Redesigning a minibinder for ThiS, step by step

The target was ThiS, a bacterial sulfur carrier protein.

Target sequence: MNILLNGQPTTLPETATVLTAVEHLHGSSLAQEDTRRGIAIARNQTVIPRSTWQDTPLAEGDTLEVITAVQGG

Starting binder, 87 residues: MSEEEILEKILEELEDMPELAEVKLAVKLLLRNIKKKDLTKKKLRNARNNIYALRENIEEEGFSEKGKKLYEKMRKKLEDIVEKYEN

Backbone model:
């Protein structure tokens, strides 16, 4: 499926969730909730709580915005 | 009258608070819509829902007292903005 990730056209598997997209951007596993600290994502302007990322499916044409509150300088 | 200025200051205060990343994102989305002069009733309702959805996370994730205070400040500011955008 094709989504916008921070304004970038991005192709993800059809089974992708919010977690899939954040891991794509960060390049590492975020399965442990403490690794998600300082990261936030909104799907179509709805903020998705960190504990539910793996349970929130994506759809074709979704717009995702990811921020990191503290990104080591 | 300085909704943009107040929200921008709140974003600066949230920059060093990773526990509040979701609050920061909610404020950024609202601020962007205000700057575009594109804050519809639907978008305002969505902004309110984002703020309220974070309430449980505040209780569960052990937010600092400063973080809780900033969250409440944002909630009150949203109420002020809603009143300004009323019909």
């Amino acid at each position: 499926m094709n989504i916008l990730l921070n304004g970038q056209p991005t192709t993800l598997p059809e089974t992708a969730t919010v977690l899939t997209a954040v891991e794509h951007l960060h390049g590492s596993s975020l399965a442990q909730e403490d690794t998600r600290r300082g990261i936030a994502i909104a799907r179509n302007q709805t903020v998705i709580p960190r504990s539910t990322w793996q349970d929130t499916p994506l759809a074709e044409g979704d717009t995702l915005e990811v921020i990191t509150a503290v990104q080591g300088g | 009258m300085s909704e943009e200025e107040i929200l921008e200051k709140i974003l600066e205060e949230l920059e060093d608070m990773p526990e509040l990343a979701e609050v920061k994102l909610a404020v950024k989305l609202l601020l962007r819509n205000i700057k575009k002069k594109d804050l519809t009733k639907k978008k305002l309702r969505n902004a309110r829902n984002n703020i309220y959805a974070l309430r449980e996370n505040i209780e569960e994730e052990g937010f600092s007292e400063k973080g809780k205070k900033l969250y409440e400040k944002m909630r009150k500011k949203l109420e002020d903005i809603v009143e300004k955008y009323e019909n």

The complexes and binding effects described here all came from structure-based prediction; none was measured.

Step 1. The first mutations were E22I + L29H + K43L. In the starting design, E22 on helix 2 packed against the target's A40 and V47 and hydrogen-bonded to the backbone of R50. L29, further along that helix, covered the target's Q45, and K43 on helix 3 only grazed Q45. If all three went ahead, the working design was predicted to remain the better binder by a wide margin, so it stayed. The model did not settle on a reliable arrangement for the new side chains, so the contacts cannot say which mutation did the harm.

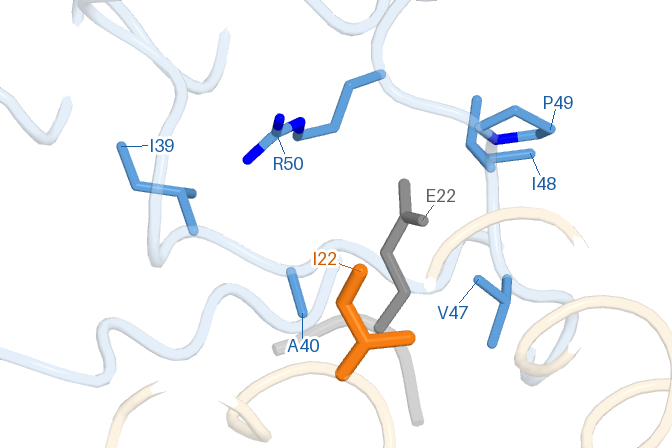
Binder mutation E22I beside the target's I39, A40, V47, I48, P49 and R50, with the old side chain gray, the new one orange and target residues blue. These views use one predicted model apiece and draw its polar contacts as dashes; a bond that most other predictions lack is treated as absent in the text.

Step 2. Next came E19Q + E22F + K24H. E19, in the loop before helix 2, lay near the target's R37; E22 had the contacts just described; K24 packed on I67. Binding after these mutations was predicted to be weaker, and the working design was kept. F22 leaned on the target's V47, I48, P49 and R50, and H24 still reached I67, but Q19 held nothing steadily. More contact at position 22 did not bring stronger predicted binding; perhaps a large aromatic ring was too bulky there.

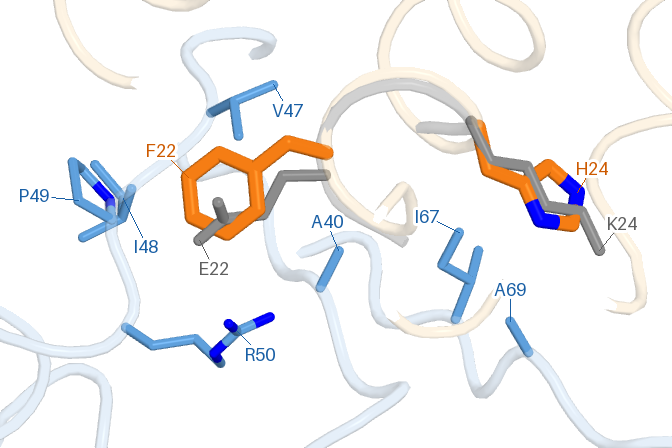
Binder mutations E22F and K24H near the target's A40, V47, I48, P49, R50, I67 and A69.

Step 3. E19D + N50Q was a gentler pair. N50, on helix 3, hydrogen-bonded through its side chain to the backbone of the target's Q45 and V47, and packed on T46 and V47. For this variant, the predicted affinity held roughly steady, and the working design did not change. Q50 kept its packing and the bond to V47's backbone but lost the one to Q45, while D19 sat near R50 instead of R37. Glutamine carries the same amide group as asparagine, which may be why so little changed.

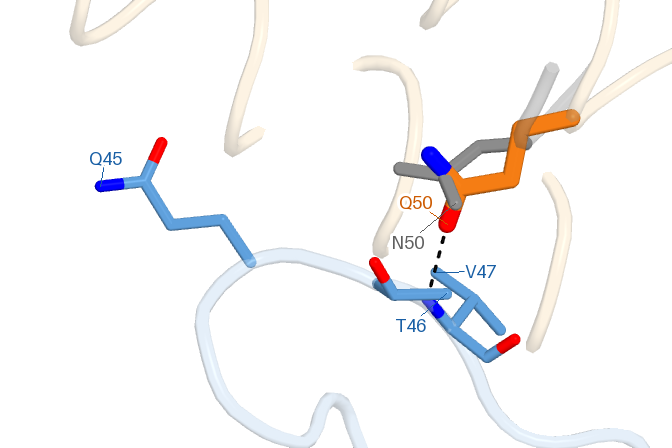
Binder mutation N50Q beside the target's Q45, T46 and V47.

Step 4. E22K + K24L reversed one charge and removed another. E22 still had its bond to R50's backbone, and K24 its packing on I67. Were the pair to go ahead, the working design was expected to be the better binder, and it was retained. L24 touched both I67 and A69 on the target, but K22, though packed on V47, now sat close to R50. Two positive charges repel, which is a likely part of the loss.

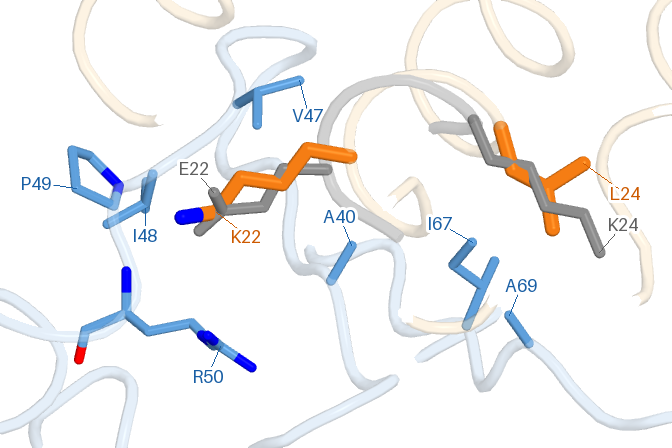
Binder mutations E22K and K24L near the target's A40, V47, I48, P49, R50, I67 and A69.

Step 5. N33A + K73R followed. N33, on helix 2, hydrogen-bonded to the target's Q45; K73, on helix 4, touched nothing on the target. Binding after the two mutations was predicted to be about the same, and the working design stood. A33 made no lasting contact, and neither did R73. The inference is that the N33 bond contributed little here, unless K73R hid a small cost.

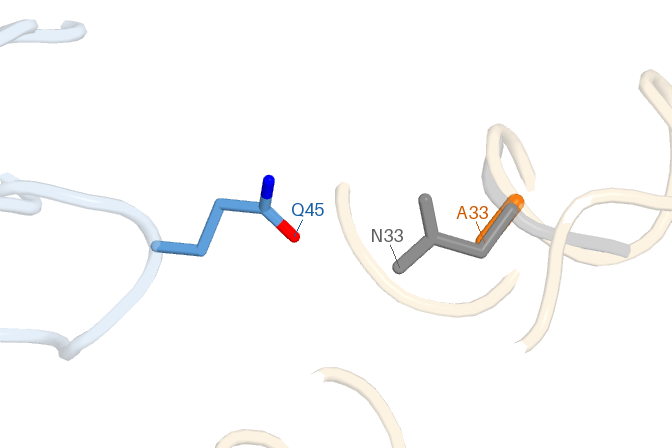
Binder mutation N33A beside the target's Q45.

Step 6. L25I + A26L went to the middle of helix 2. L25 was the most buried-looking contact, packing on the target's A40, I41, A42, V47 and I67; A26 just brushed V47. For the double mutant, predicted affinity declined, so the working design was left alone. I25 kept every one of those neighbors and added E65, and L26 still only brushed V47. The contact list does not explain the loss; a branched side chain may simply fit less well than leucine.

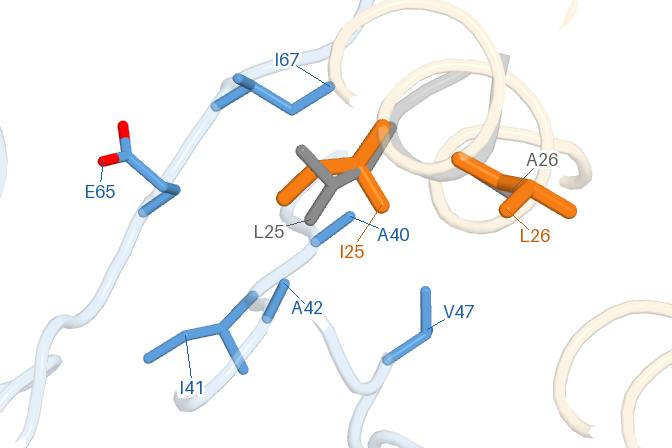
Binder mutations L25I and A26L near the target's A40, I41, A42, V47, E65 and I67.

Step 7. L14D + E22A paired a helix 1 residue that did not touch the target with the familiar E22. If they went ahead, the working design was predicted to be roughly matched, which was not enough to replace it. A22 kept only a faint touch on the target's A40, D14 touched nothing, and K24 lost I67 while the binder's D16 picked up V70. Small alanine seems to have been tolerated at 22, though L14D could have masked a cost.

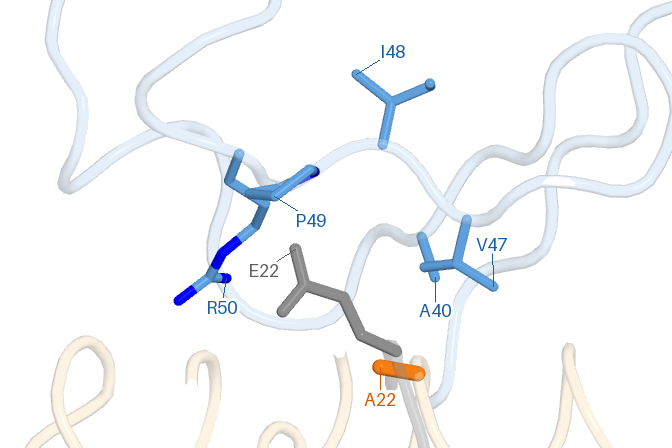
Binder mutation E22A beside the target's A40, V47, I48, P49 and R50.

Step 8. L25A + R32W changed two helix 2 residues. L25 had its broad greasy contact, and R32 formed a salt bridge with the target's E65. Binding after the change was predicted to be weaker, and the working design held its place. A25 reached only I67, and W32 found no steady partner. Losing both greasy surface and a charge pair is a reasonable explanation, though the two effects cannot be separated.

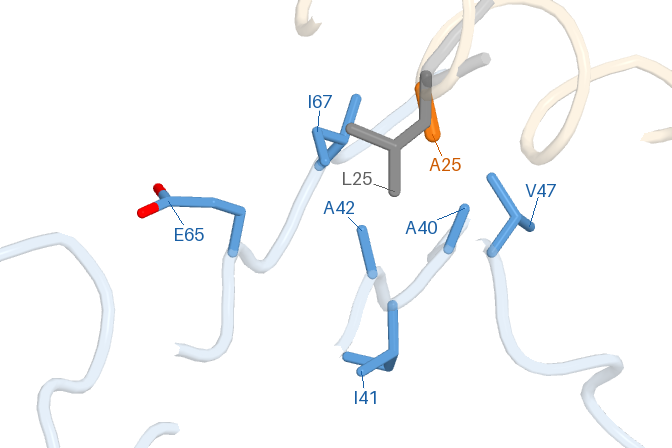
Binder mutation L25A near the target's A40, I41, A42, V47, E65 and I67.

Step 9. L14S + A53V involved two residues, on helices 1 and 3, with no steady target contact. For this variant, the predicted affinity improved, and it became the working design. V53 now packed on the target's V47 and P49, and P18 on R37, although E22 lost its bond to R50's backbone and K24 its hold on I67. S14 still touched nothing. Valine's added greasy surface beside V47 and P49 probably helped, but L14S came along with it.

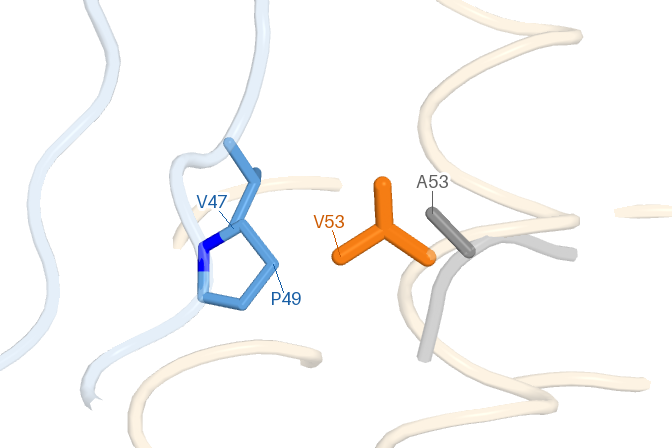
Binder mutation A53V beside the target's V47 and P49.

Step 10. A21V + V23L + E59R built on that design. A21, at the start of helix 2, packed on the target's G38 and I39; V23 and E59 touched nothing. If the three went ahead, the working design was predicted to be outperformed, so they were carried forward. V21 spread over G38, I39, A40, I67 and T68, while L23 and R59 gained no steady contact. The larger side chain likely covered more greasy surface, though the other two mutations may have contributed.

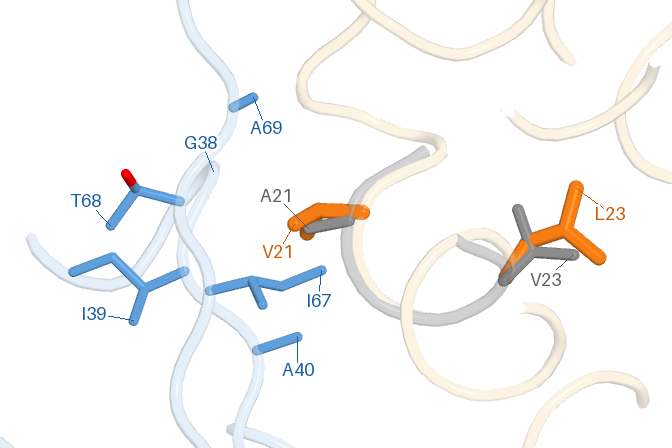
Binder mutations A21V and V23L near the target's G38, I39, A40, I67, T68 and A69.

Step 11. D16S + K24L came next. D16, in the loop before helix 2, grazed the target's V70, and K24 packed on I67. Binding after both was predicted to be weaker, and the working design was not replaced. L24 still packed on I67, S16 merely grazed G72, and P18 lost its contact with A69. These shifts are too small to explain the result with confidence.

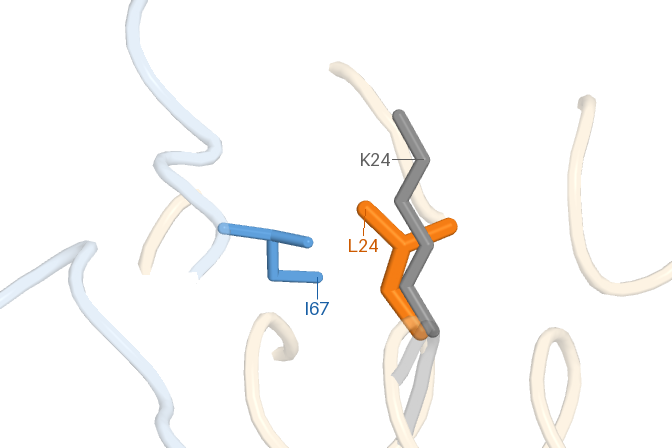
Binder mutation K24L beside the target's I67.

Step 12. N49E + E72R altered helices 3 and 4 at two positions that did not touch the target. For the double mutant, predicted affinity improved, and it became the new working design. Neither new side chain reached the target. N57 gained packing on the target's P49, while E60 lost a salt bridge with R50 and G62 a backbone hydrogen bond to R37. The contacts do not account for the gain.

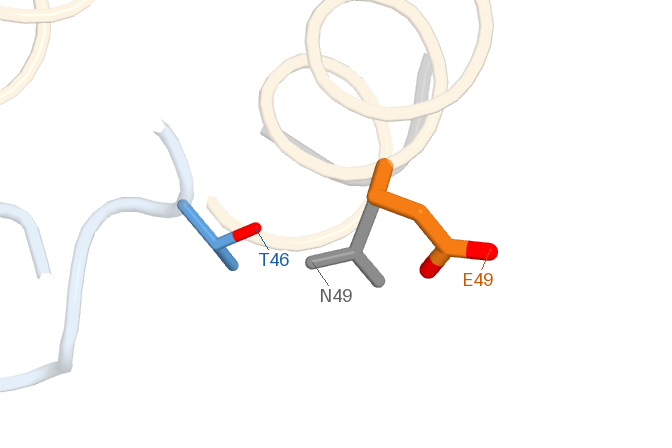
Binder mutation N49E near the target's T46.

Step 13. V21A + E22A + V53F revisited three interface positions. V21 now packed on the target's G38, I39, A40, I67 and A69; E22 packed on V47 and formed a salt bridge with R50; V53 packed on P49. If these went ahead, the working design was predicted to be much the better binder, and it was kept. A21 held only G38, A22 barely met A40 and V47, and F53 spread over V47, I48 and P49. Lost greasy cover at 21 and a lost charge pair at 22 probably outweighed F53's extra contact.

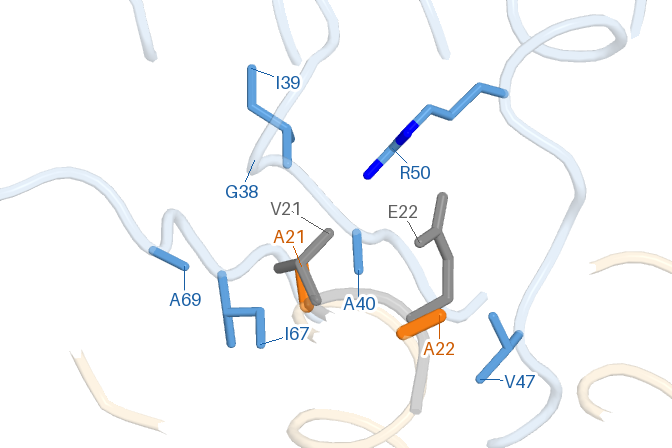
Binder mutations V21A and E22A near the target's G38, I39, A40, V47, R50, I67 and A69.

Step 14. L25Q + R32M returned to the center of helix 2, where L25 packed on the target's A40, I41, A42, V47, E65 and I67, and R32 paired with E65. Binding after them was predicted to be weaker, leaving the working design in place. Q25 kept most of the packing and hydrogen-bonded to the backbone of I41, A42 and E65, but M32 only brushed Q45 and E65. The uncharged methionine could not replace the salt bridge, a likely part of the loss.

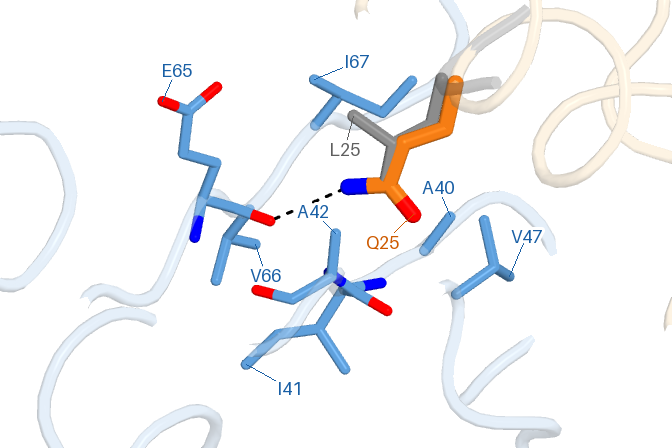
Binder mutation L25Q near the target's A40, I41, A42, V47, E65, V66 and I67.

Step 15. E22I + L25Y replaced the residue paired with the target's R50 and the central leucine together. For this variant, predicted affinity fell sharply, and the working design was unchanged. The model gave no trustworthy placement for either new side chain, so the contacts offer no explanation and the blame cannot be divided.

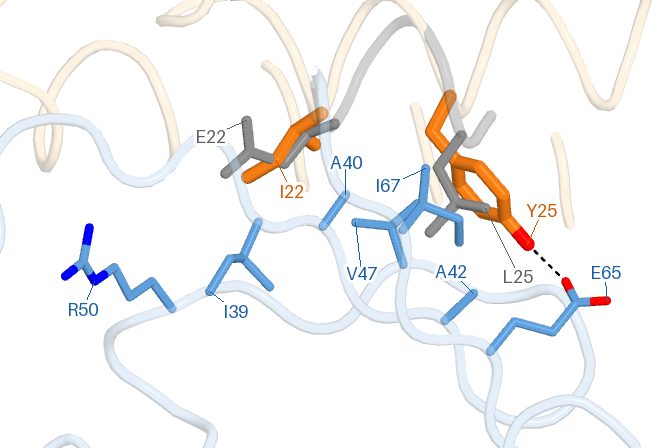
Binder mutations L25Y and E22I near the target's I39, A40, A42, V47, R50, E65 and I67.

Step 16. A26L + R32V + N33H lay along helix 2. A26 brushed the target's V47, R32 paired with E65, and N33 hydrogen-bonded to Q45. If they went ahead, the working design was predicted to be far the better binder, and it stayed. L26 packed on V47 and H33 kept its bond to Q45, but V32 held nothing. The contacts of P18 and E19 with R37 also disappeared. Loss of the charge pair with E65 is again a plausible contributor.

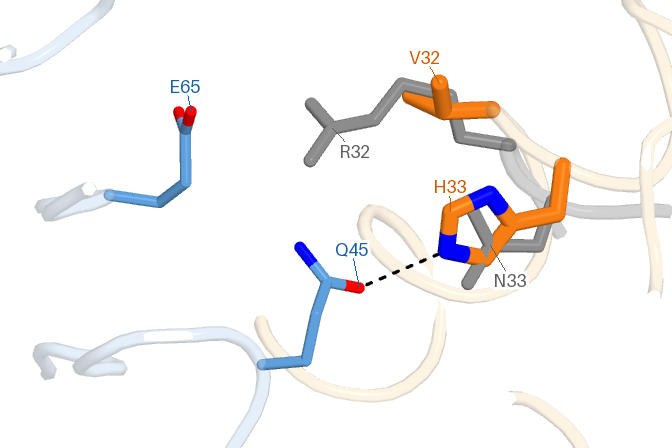
Binder mutations N33H and R32V beside the target's Q45 and E65.

The best design was therefore the one from step 12, carrying L14S, A21V, V23L, N49E, A53V, E59R and E72R. It was predicted to bind far better than the start.

Final binder: MSEEEILEKILEESEDMPELVELKLAVKLLLRNIKKKDLTKKKLRNARENIYVLRENIREEGFSEKGKKLYRKMRKKLEDIVEKYEN

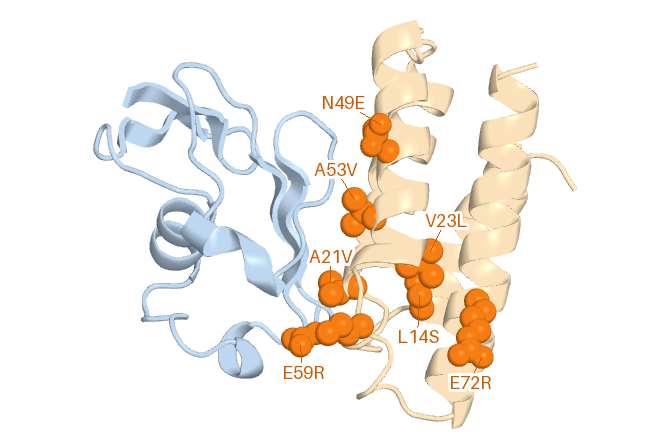
The whole final complex, with the target pale blue, the binder pale orange and the side chains that differ from the start shown as orange spheres.

What do the predictions favor against ThiS? Helix 2 carries most of the interface. Position 25 wants leucine against the target's A40, I41, A42, V47 and I67: isoleucine, alanine, glutamine and tyrosine all appeared in weaker variants, always with other mutations. Position 21 favors valine over alanine, and position 32 favors arginine facing E65. At 22, glutamate suits R50; alanine was tolerated once, but lysine and bulky greasy residues are best avoided. Lysine at 24 is the safer choice, since histidine and leucine came only with losses. On helix 3, a modest greasy residue such as valine suits position 53, and an amide side chain suits 50. Position 33 looks forgiving. Most of these mutations traveled in company, so each lesson is a lead to test alone, and some gains came from positions that never touched the target.